# Side-chain swaps in a minibinder against a bacterial RNA-binding protein

The target was an RNA-binding protein from Pseudomonadota, or possibly one domain of it. The site was a patch rich in aromatic side chains, spread across helices, strands and loops.

Target sequence: MRILTLNLIGTYFHQIKAGTKTFEFRLRTPYWRTRLEGRTYDMVRVCWGYPKKGDAEREILIPWLGFEEQTIEHEHFGDLPVDVFAIRVRAEGSGTPRTH

Starting minibinder, 94 residues: MEKEKKQVKELIEILEDALKKKNYSADEFQNYPENQSIYAYLRQGPYKSLGLEEEGKEVLKMMESLTEDSKPEEVEKVKKAALEFLKIVLKKLQ

Modelled complex:
Amino acid sequence: MRILTLNLIGTYFHQIKAGTKTFEFRLRTPYWRTRLEGRTYDMVRVCWGYPKKGDAEREILIPWLGFEEQTIEHEHFGDLPVDVFAIRVRAEGSGTPRTH
Amino acid sequence: MEKEKKQVKELIEILEDALKKKNYSADEFQNYPENQSIYAYLRQGPYKSLGLEEEGKEVLKMMESLTEDSKPEEVEKVKKAALEFLKIVLKKLQ
């Protein structure tokens, strides 16, 4: 079984757990190109921080839904658009968005 | 100029906190969302207008060379190099 692990701040972890976040973003760096380009996974392990082994409250397992390349603007990255991998963490058509 | 100073100060705080906590995981440095801001800043290179292009490229190269198998001392060295570089950038922005 091939599992991609993503380590997140609590805010993003809870958004994924609640189903309100569609994509988790990573910059298109050599590290992430190696992990994503030309590869497939079975599952994504989404972690709140770096939990100790067996801490089920800080870890959820979701199916691998792929990724897409996007160029986004984000306050944390400054004034210029950044190129990212948008890793899908919510299935399309899975329900009504939690925000308007 | 004030927005860039604020950004650089925030990046310095991220690195100082990581070093204080002795967080020397290479995977954390490449995977954790707060650290993506450091990487984005170095790749965008706003410091190039300050005459720091070669220094910034060297730090970026060091960061990009880390793997999940990198030793803690290598990660510590890279985090310290990034911190020292950003302090130089901040000084030039004053």

One part of the target's site held T29, P30, Y31, W32 and the positively charged R35. Another was a loop carrying H76, F77, G78, D79 and L80. Strand residues R26 and L27 also contributed, as did N7, L8, I9, Y12 and Y50. The starting binder met this surface mainly with its second and third helices.

Every structure and binding effect described here was predicted by computer, not measured. A script chose the swaps, and each variant was made from and compared with the best design so far, the current lead.

1. N31V and Y39T together scored below the starting design. The binder's N31 had hydrogen-bonded to target N7 and R26 and rested against W32, while its Y39 lay on target L27 and T29. Valine has no polar side chain and threonine has much less reach than tyrosine, so either swap could have been responsible. The variant could not be placed reliably on the target, leaving its new contacts unknown.

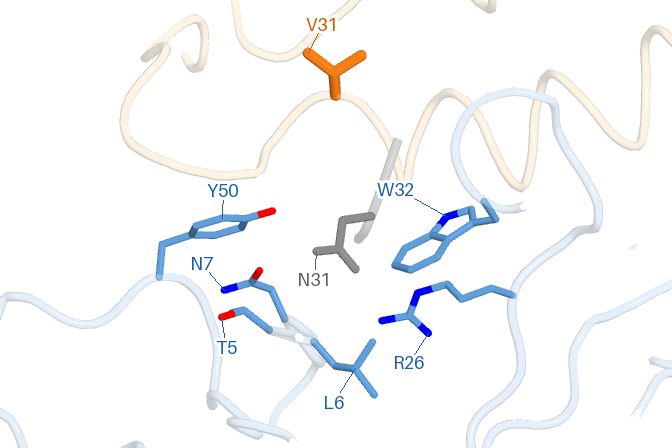
N31V laid onto the earlier design's pose near target N7, R26 and W32, with the old side chain gray, the new one orange and target residues blue. Throughout, dashed lines are the polar contacts of just the one model drawn; the text goes by what most predictions agree on, which may be fewer bonds.

2. D27L was predicted to be harmful. In the binder's second helix, D27 had made a hydrogen bond to target Y31 and a salt bridge with target R35. Leucine offers neither the charge nor the side-chain oxygens for these, which is a likely explanation, although no dependable model of the new complex emerged.

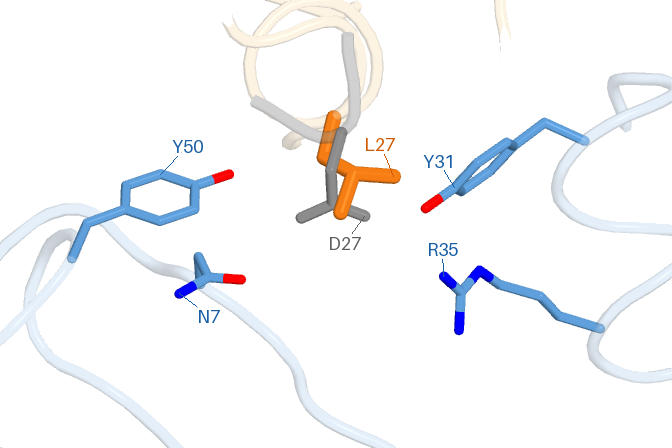
D27L laid onto the earlier design's pose, near target Y31, R35 and Y50.

3. N31S came out ahead in the prediction and became the current lead. Serine gave up the asparagine's hydrogen bonds to target N7 and R26 and simply rested against R26. Nearby, binder D27 settled against target Y31, binder Q30 gained a hydrogen bond to target T29, and binder P33 moved from target L8 to I9, while binder Y32 lost touch with target N7. A smaller residue may have let its neighbors fit better, outweighing the lost bonds.

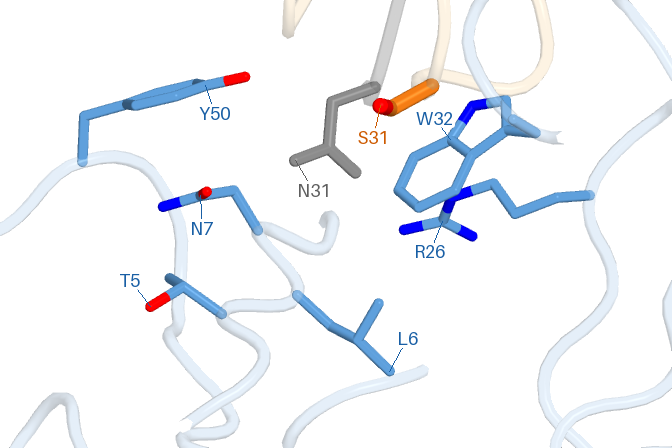
N31S beside target N7, R26 and W32.

4. E64I scored far below the current lead. E64, in the binder's fifth helix, had leaned on target P30, and with isoleucine there the binder's placement became uncertain. Glutamate can touch a proline ring with its carbon stem while keeping its charge in water, and a branched, oily residue may suit that spot poorly. Still, this modest contact does not readily explain so large a drop.

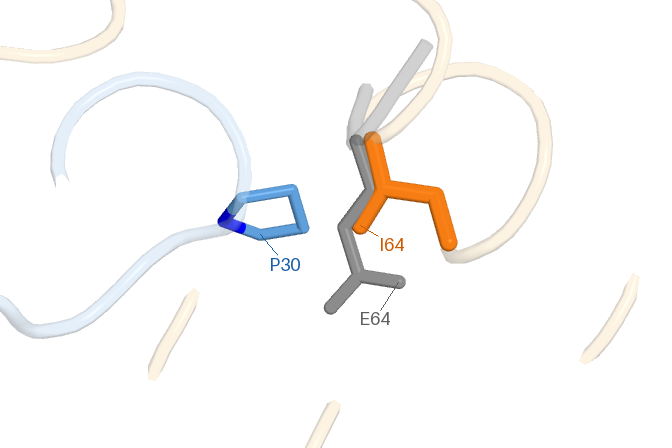
E64I next to target P30.

5. Q30N with R43Q was predicted to be helpful, and both swaps were carried forward. In the binder's second helix, N30 kept the glutamine's contact with target Y31 and its backbone hydrogen bond to target W32, but dropped the bond to target T29. Binder Q36 gained contact with target R26 as binder S31 lost it. Position 43, in the third helix, had no lasting target contact before or after. The shorter amide may have fitted more neatly, but neither swap was tested alone.

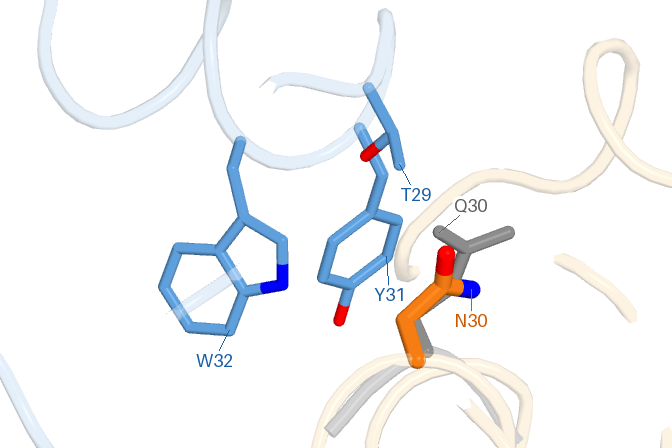
Q30N with target T29, Y31 and W32.

6. The variant carrying N30T and S37N came out behind in the prediction. Binder T30 still touched target Y31 but lost the backbone hydrogen bond to W32. In the third helix, residue 37 left target F77 to hydrogen-bond with H76, and binder Q36 lost F77 too. New hydrogen bonds from binder S31 to target W32 and from the backbone of binder P33 to target H76 apparently did not compensate. Either swap could have caused the decline.

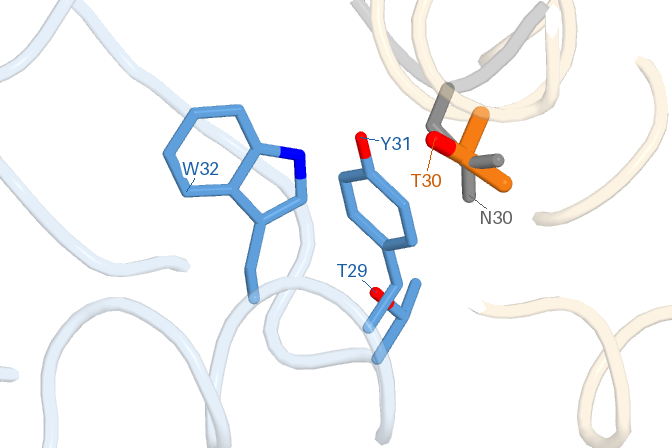
N30T with target T29, Y31 and W32.

7. Q7R scored above the current lead and was kept. From the binder's first helix, glutamine had only grazed target G78, whereas the longer arginine hydrogen-bonded to the backbone of target F77. Binder Q44 also gained a bond to that backbone, and binder S37 came against target H76. The extra reach probably helped secure this target loop.

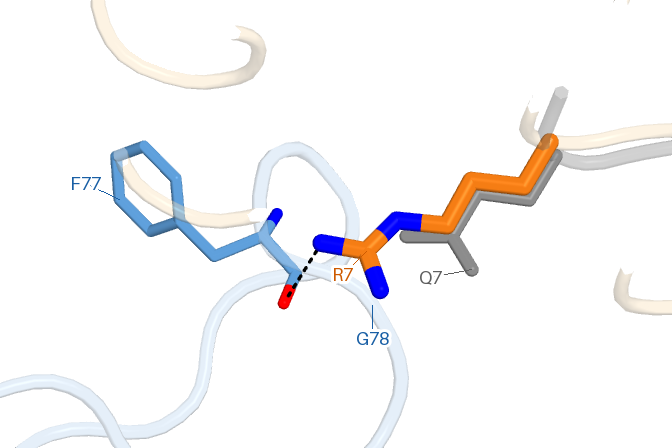
Q7R near target F77 and G78.

8. I14V plus S37A came out ahead in the prediction, giving a new lead. Residue 14, in the binder's first helix, made no consistent target contact in either form. Binder S37 had touched both H76 and F77 of the target, and alanine kept only F77. A small nonpolar group is a reasonable partner for a phenyl ring, though the gain cannot be assigned to one swap.

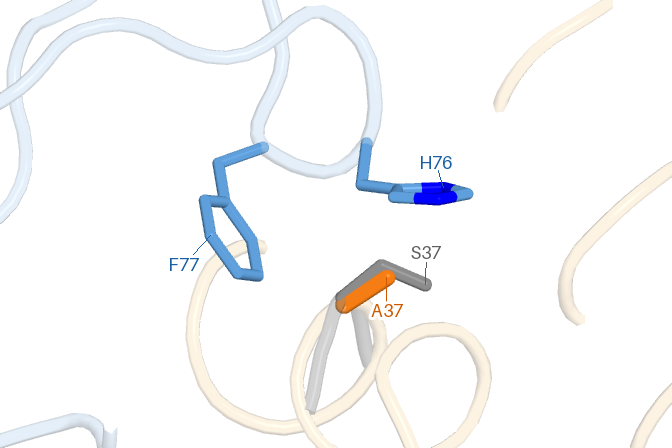
S37A beside target H76 and F77.

9. S25P was predicted to be harmful. In the loop before the binder's second helix, proline pressed against target Y50, which serine had only brushed. A few other contacts appeared, but binder D27 lost its hydrogen bond to target Y31 and its salt bridge with R35, and the backbone of binder E28 lost its bond to target Y50. Proline restricts the backbone and may have unsettled the start of the helix.

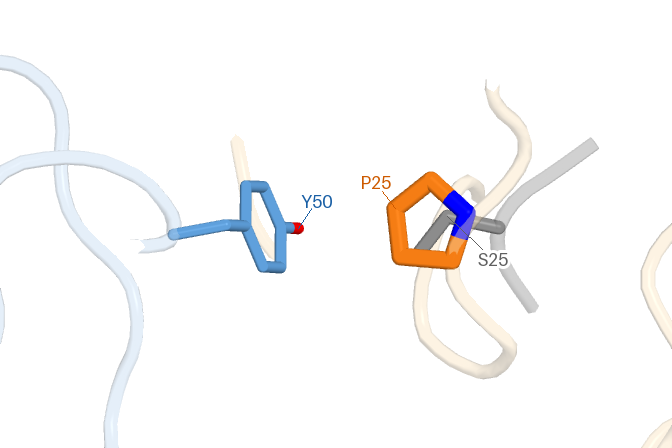
S25P next to target Y50.

10. Combining S25P with K57D gave a variant that scored far below the current lead. Proline again met target Y50, while binder D27 lost its salt bridge with target R35 and binder E28 lost its hold on target Y50. Residue 57, in the fifth helix, had no regular target partner with either charge. The steeper fall suggests an added cost from K57D, perhaps within the binder itself.

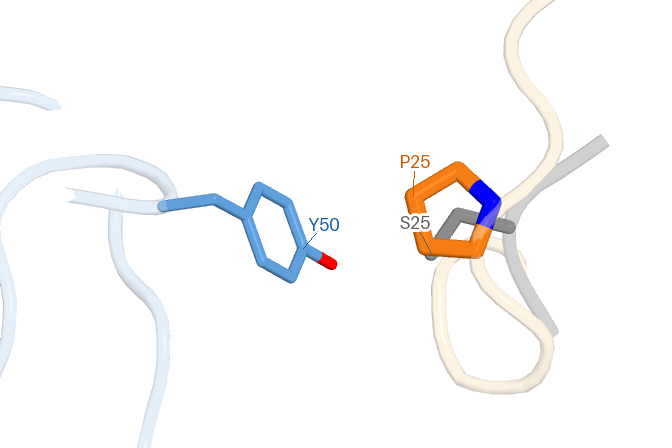
S25P, from the variant that also carried K57D, next to target Y50.

11. E10K was predicted to be harmless, finishing about level with the current lead, which stayed in place. Neither side chain at this position in the binder's first helix engaged the target steadily, consistent with a spot that tolerates a reversal of charge.

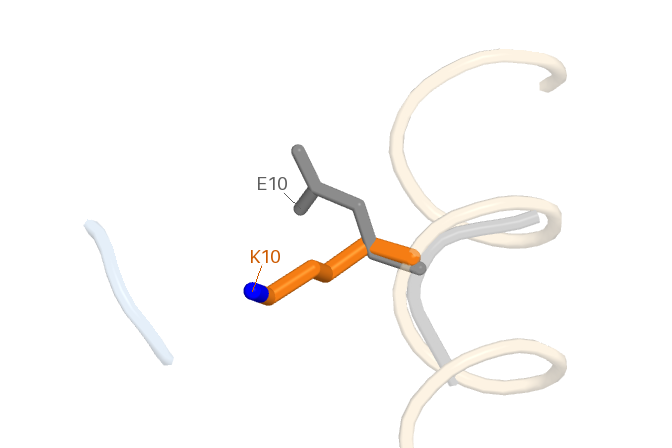
E10K, with no target residue close enough to be drawn.

12. M1S came out behind in the prediction. The binder's first residue had no stable contact with the target as methionine or as serine. Binder D27 stopped resting on target Y50, but the contacts do not show how a swap at the chain's end would cause that.

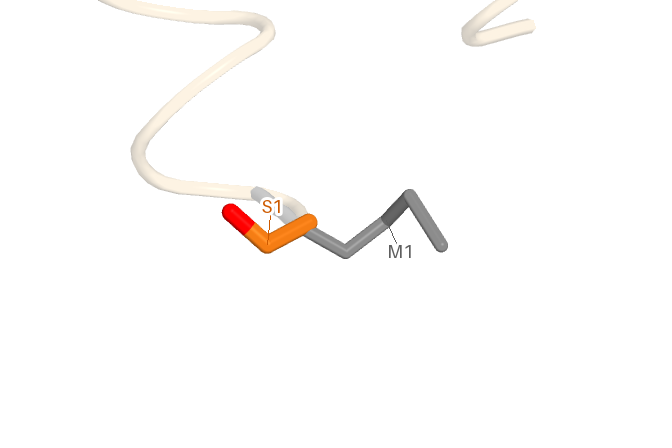
M1S, with no target residue near enough to appear.

13. P33W and A40E together were predicted to be very harmful. In the binder's third helix, P33 had nestled among target I9, Y12 and H76, and A40 had sat against target F77. The variant had no trustworthy docked arrangement. Tryptophan may have been too bulky, or glutamate too long and charged for a place against a phenyl ring, but the two effects could not be separated.

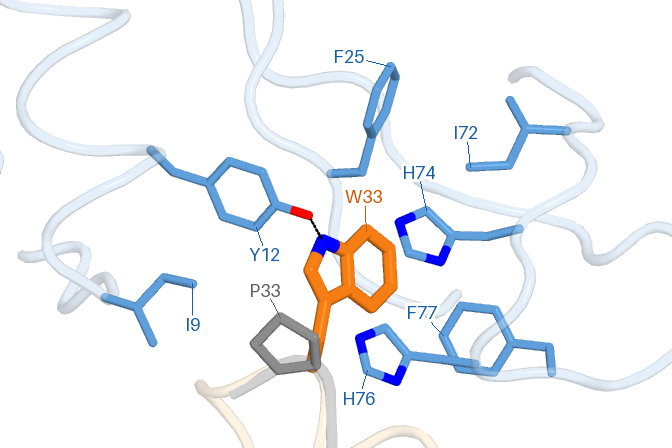
P33W among target I9, Y12, H76 and F77.

14. Q36D scored far below the current lead. From the binder's third helix, glutamine had spanned target R26, L27 and F77 and hydrogen-bonded to the L27 backbone. Aspartate kept the R26 and L27 contacts, including a backbone bond, but lost F77. The binder shifted: its R7 moved from the backbone of target F77 to that of H76, and its D27 let go of target Y50. The shorter, charged side chain apparently could not hold the same arrangement.

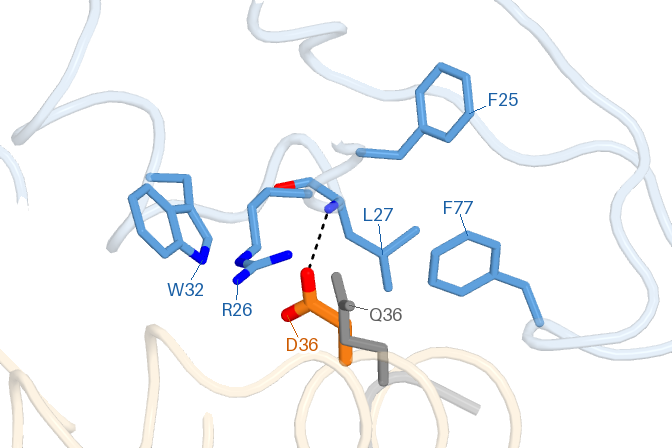
Q36D with target R26, L27 and F77.

15. N30D came out far behind in the prediction. Aspartate stayed against target Y31 and added a hydrogen bond to target T29, but the binder's backbone bond to target W32 disappeared. Threonine had lost that same bond, while glutamine and asparagine both kept it. A neutral amide therefore seemed to support a useful backbone position that even a similarly shaped acid did not.

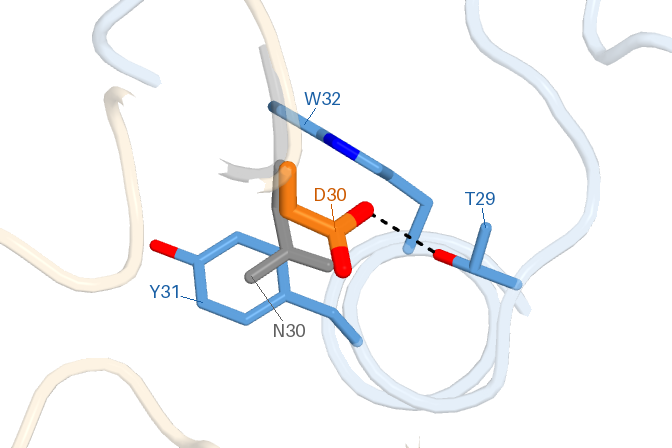
N30D with target T29, Y31 and W32.

16. S31A was predicted to be harmful. Serine and alanine both made only glancing contact with target N7, R26 and W32, so the contacts leave the result unexplained. Since serine also outscored asparagine, this binder position may favor a side chain that is both small and polar.

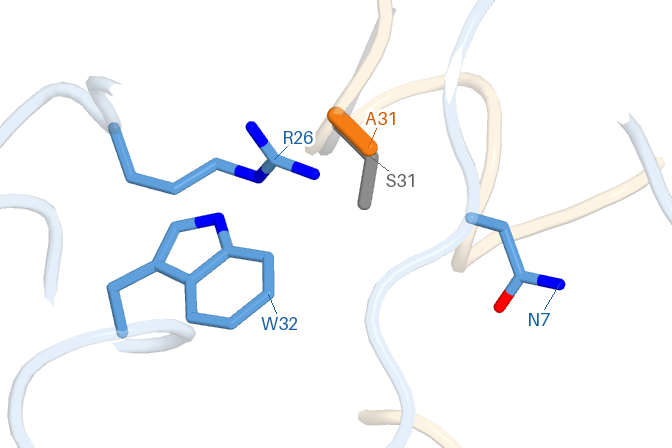
S31A beside target N7, R26 and W32.

17. With A37L, the binder scored far below the current lead. Alanine had fitted against target F77, and the leucine variant could not be positioned with confidence. Leucine often suits an aromatic neighbor, so lack of room is the likelier problem. That would also fit the earlier decline of the variant with asparagine here.

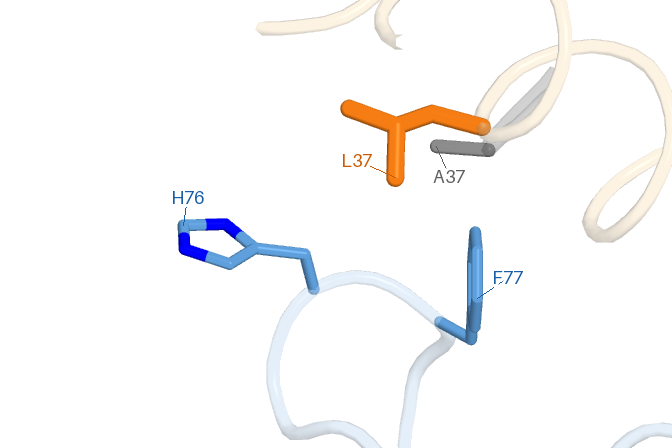
A37L beside target H76 and F77.

18. S25P paired with K79V was predicted to be strongly harmful. This time proline made no sustained target contact, and neither did the old or new residue at position 79 in the binder's sixth helix. Binder Y39 gained contact with target P30, while binder D27 no longer lay against target Y50. Every S25P variant had disturbed binder D27 in some way, but these small changes do not account for the size of this drop.

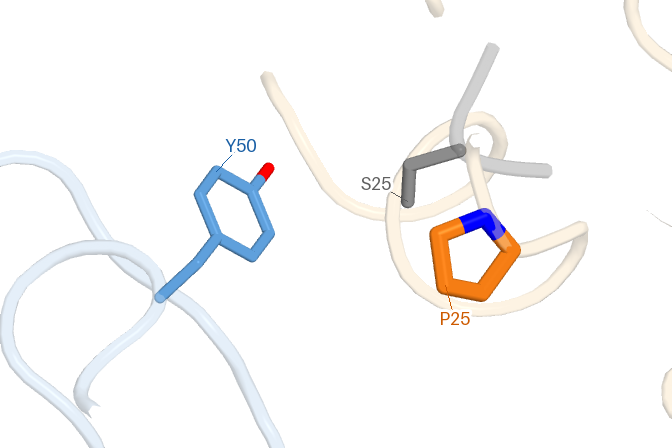
S25P, from the variant that also carried K79V, with target Y50.

The best design was variant 8, which carried Q7R, I14V, Q30N, N31S, S37A and R43Q. It scored far above the starting design, and its interface was predicted with confidence.

Final sequence: MEKEKKRVKELIEVLEDALKKKNYSADEFNSYPENQAIYAYLQQGPYKSLGLEEEGKEVLKMMESLTEDSKPEEVEKVKKAALEFLKIVLKKLQ

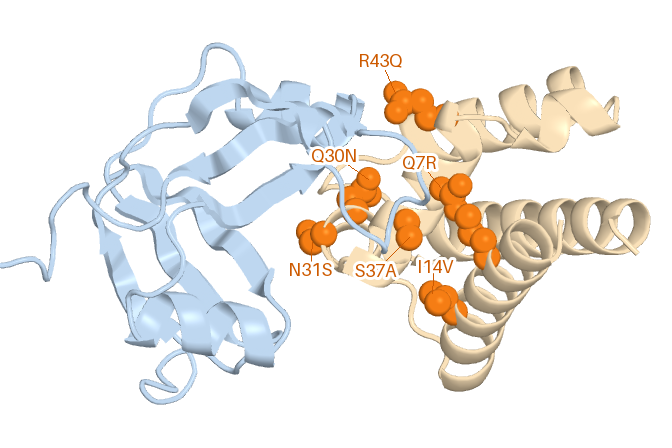
The whole final complex, with the target pale blue, the binder pale orange and side chains that differ from the start as orange spheres.

In the binder's second helix, the predictions favored an acidic D27 to pair with target R35 and hydrogen-bond to Y31 and Y50. They preferred a neutral amide at binder position 30, with its backbone bonded to target W32, and a small, polar serine at 31. Binder E28 and Y32 also lay against target Y50, though neither was varied.

The third helix did best with a long, neutral Q36 spanning target R26, L27 and F77. Compact residues surrounded it: binder P33 against target I9, Y12 and H76, and alanines at 37 and 40 against target F77. Binder Y39 covered target L27 and T29, although positions 33, 39 and 40 were only tested in paired swaps. Around the edges, the predictions favored arginine at binder position 7, reaching the target F77 backbone alongside binder Q44, and glutamate at 64 against target P30. The best design also kept salt bridges from binder K3 to target D79 and from binder E68 to target R35.

The predictions argued against proline at binder position 25, aspartate at 30 or 36, bulk at 37, and oily replacements for D27 or E64. Overall, they favored small side chains close against the target's F77 ring and longer polar ones where there was backbone to reach.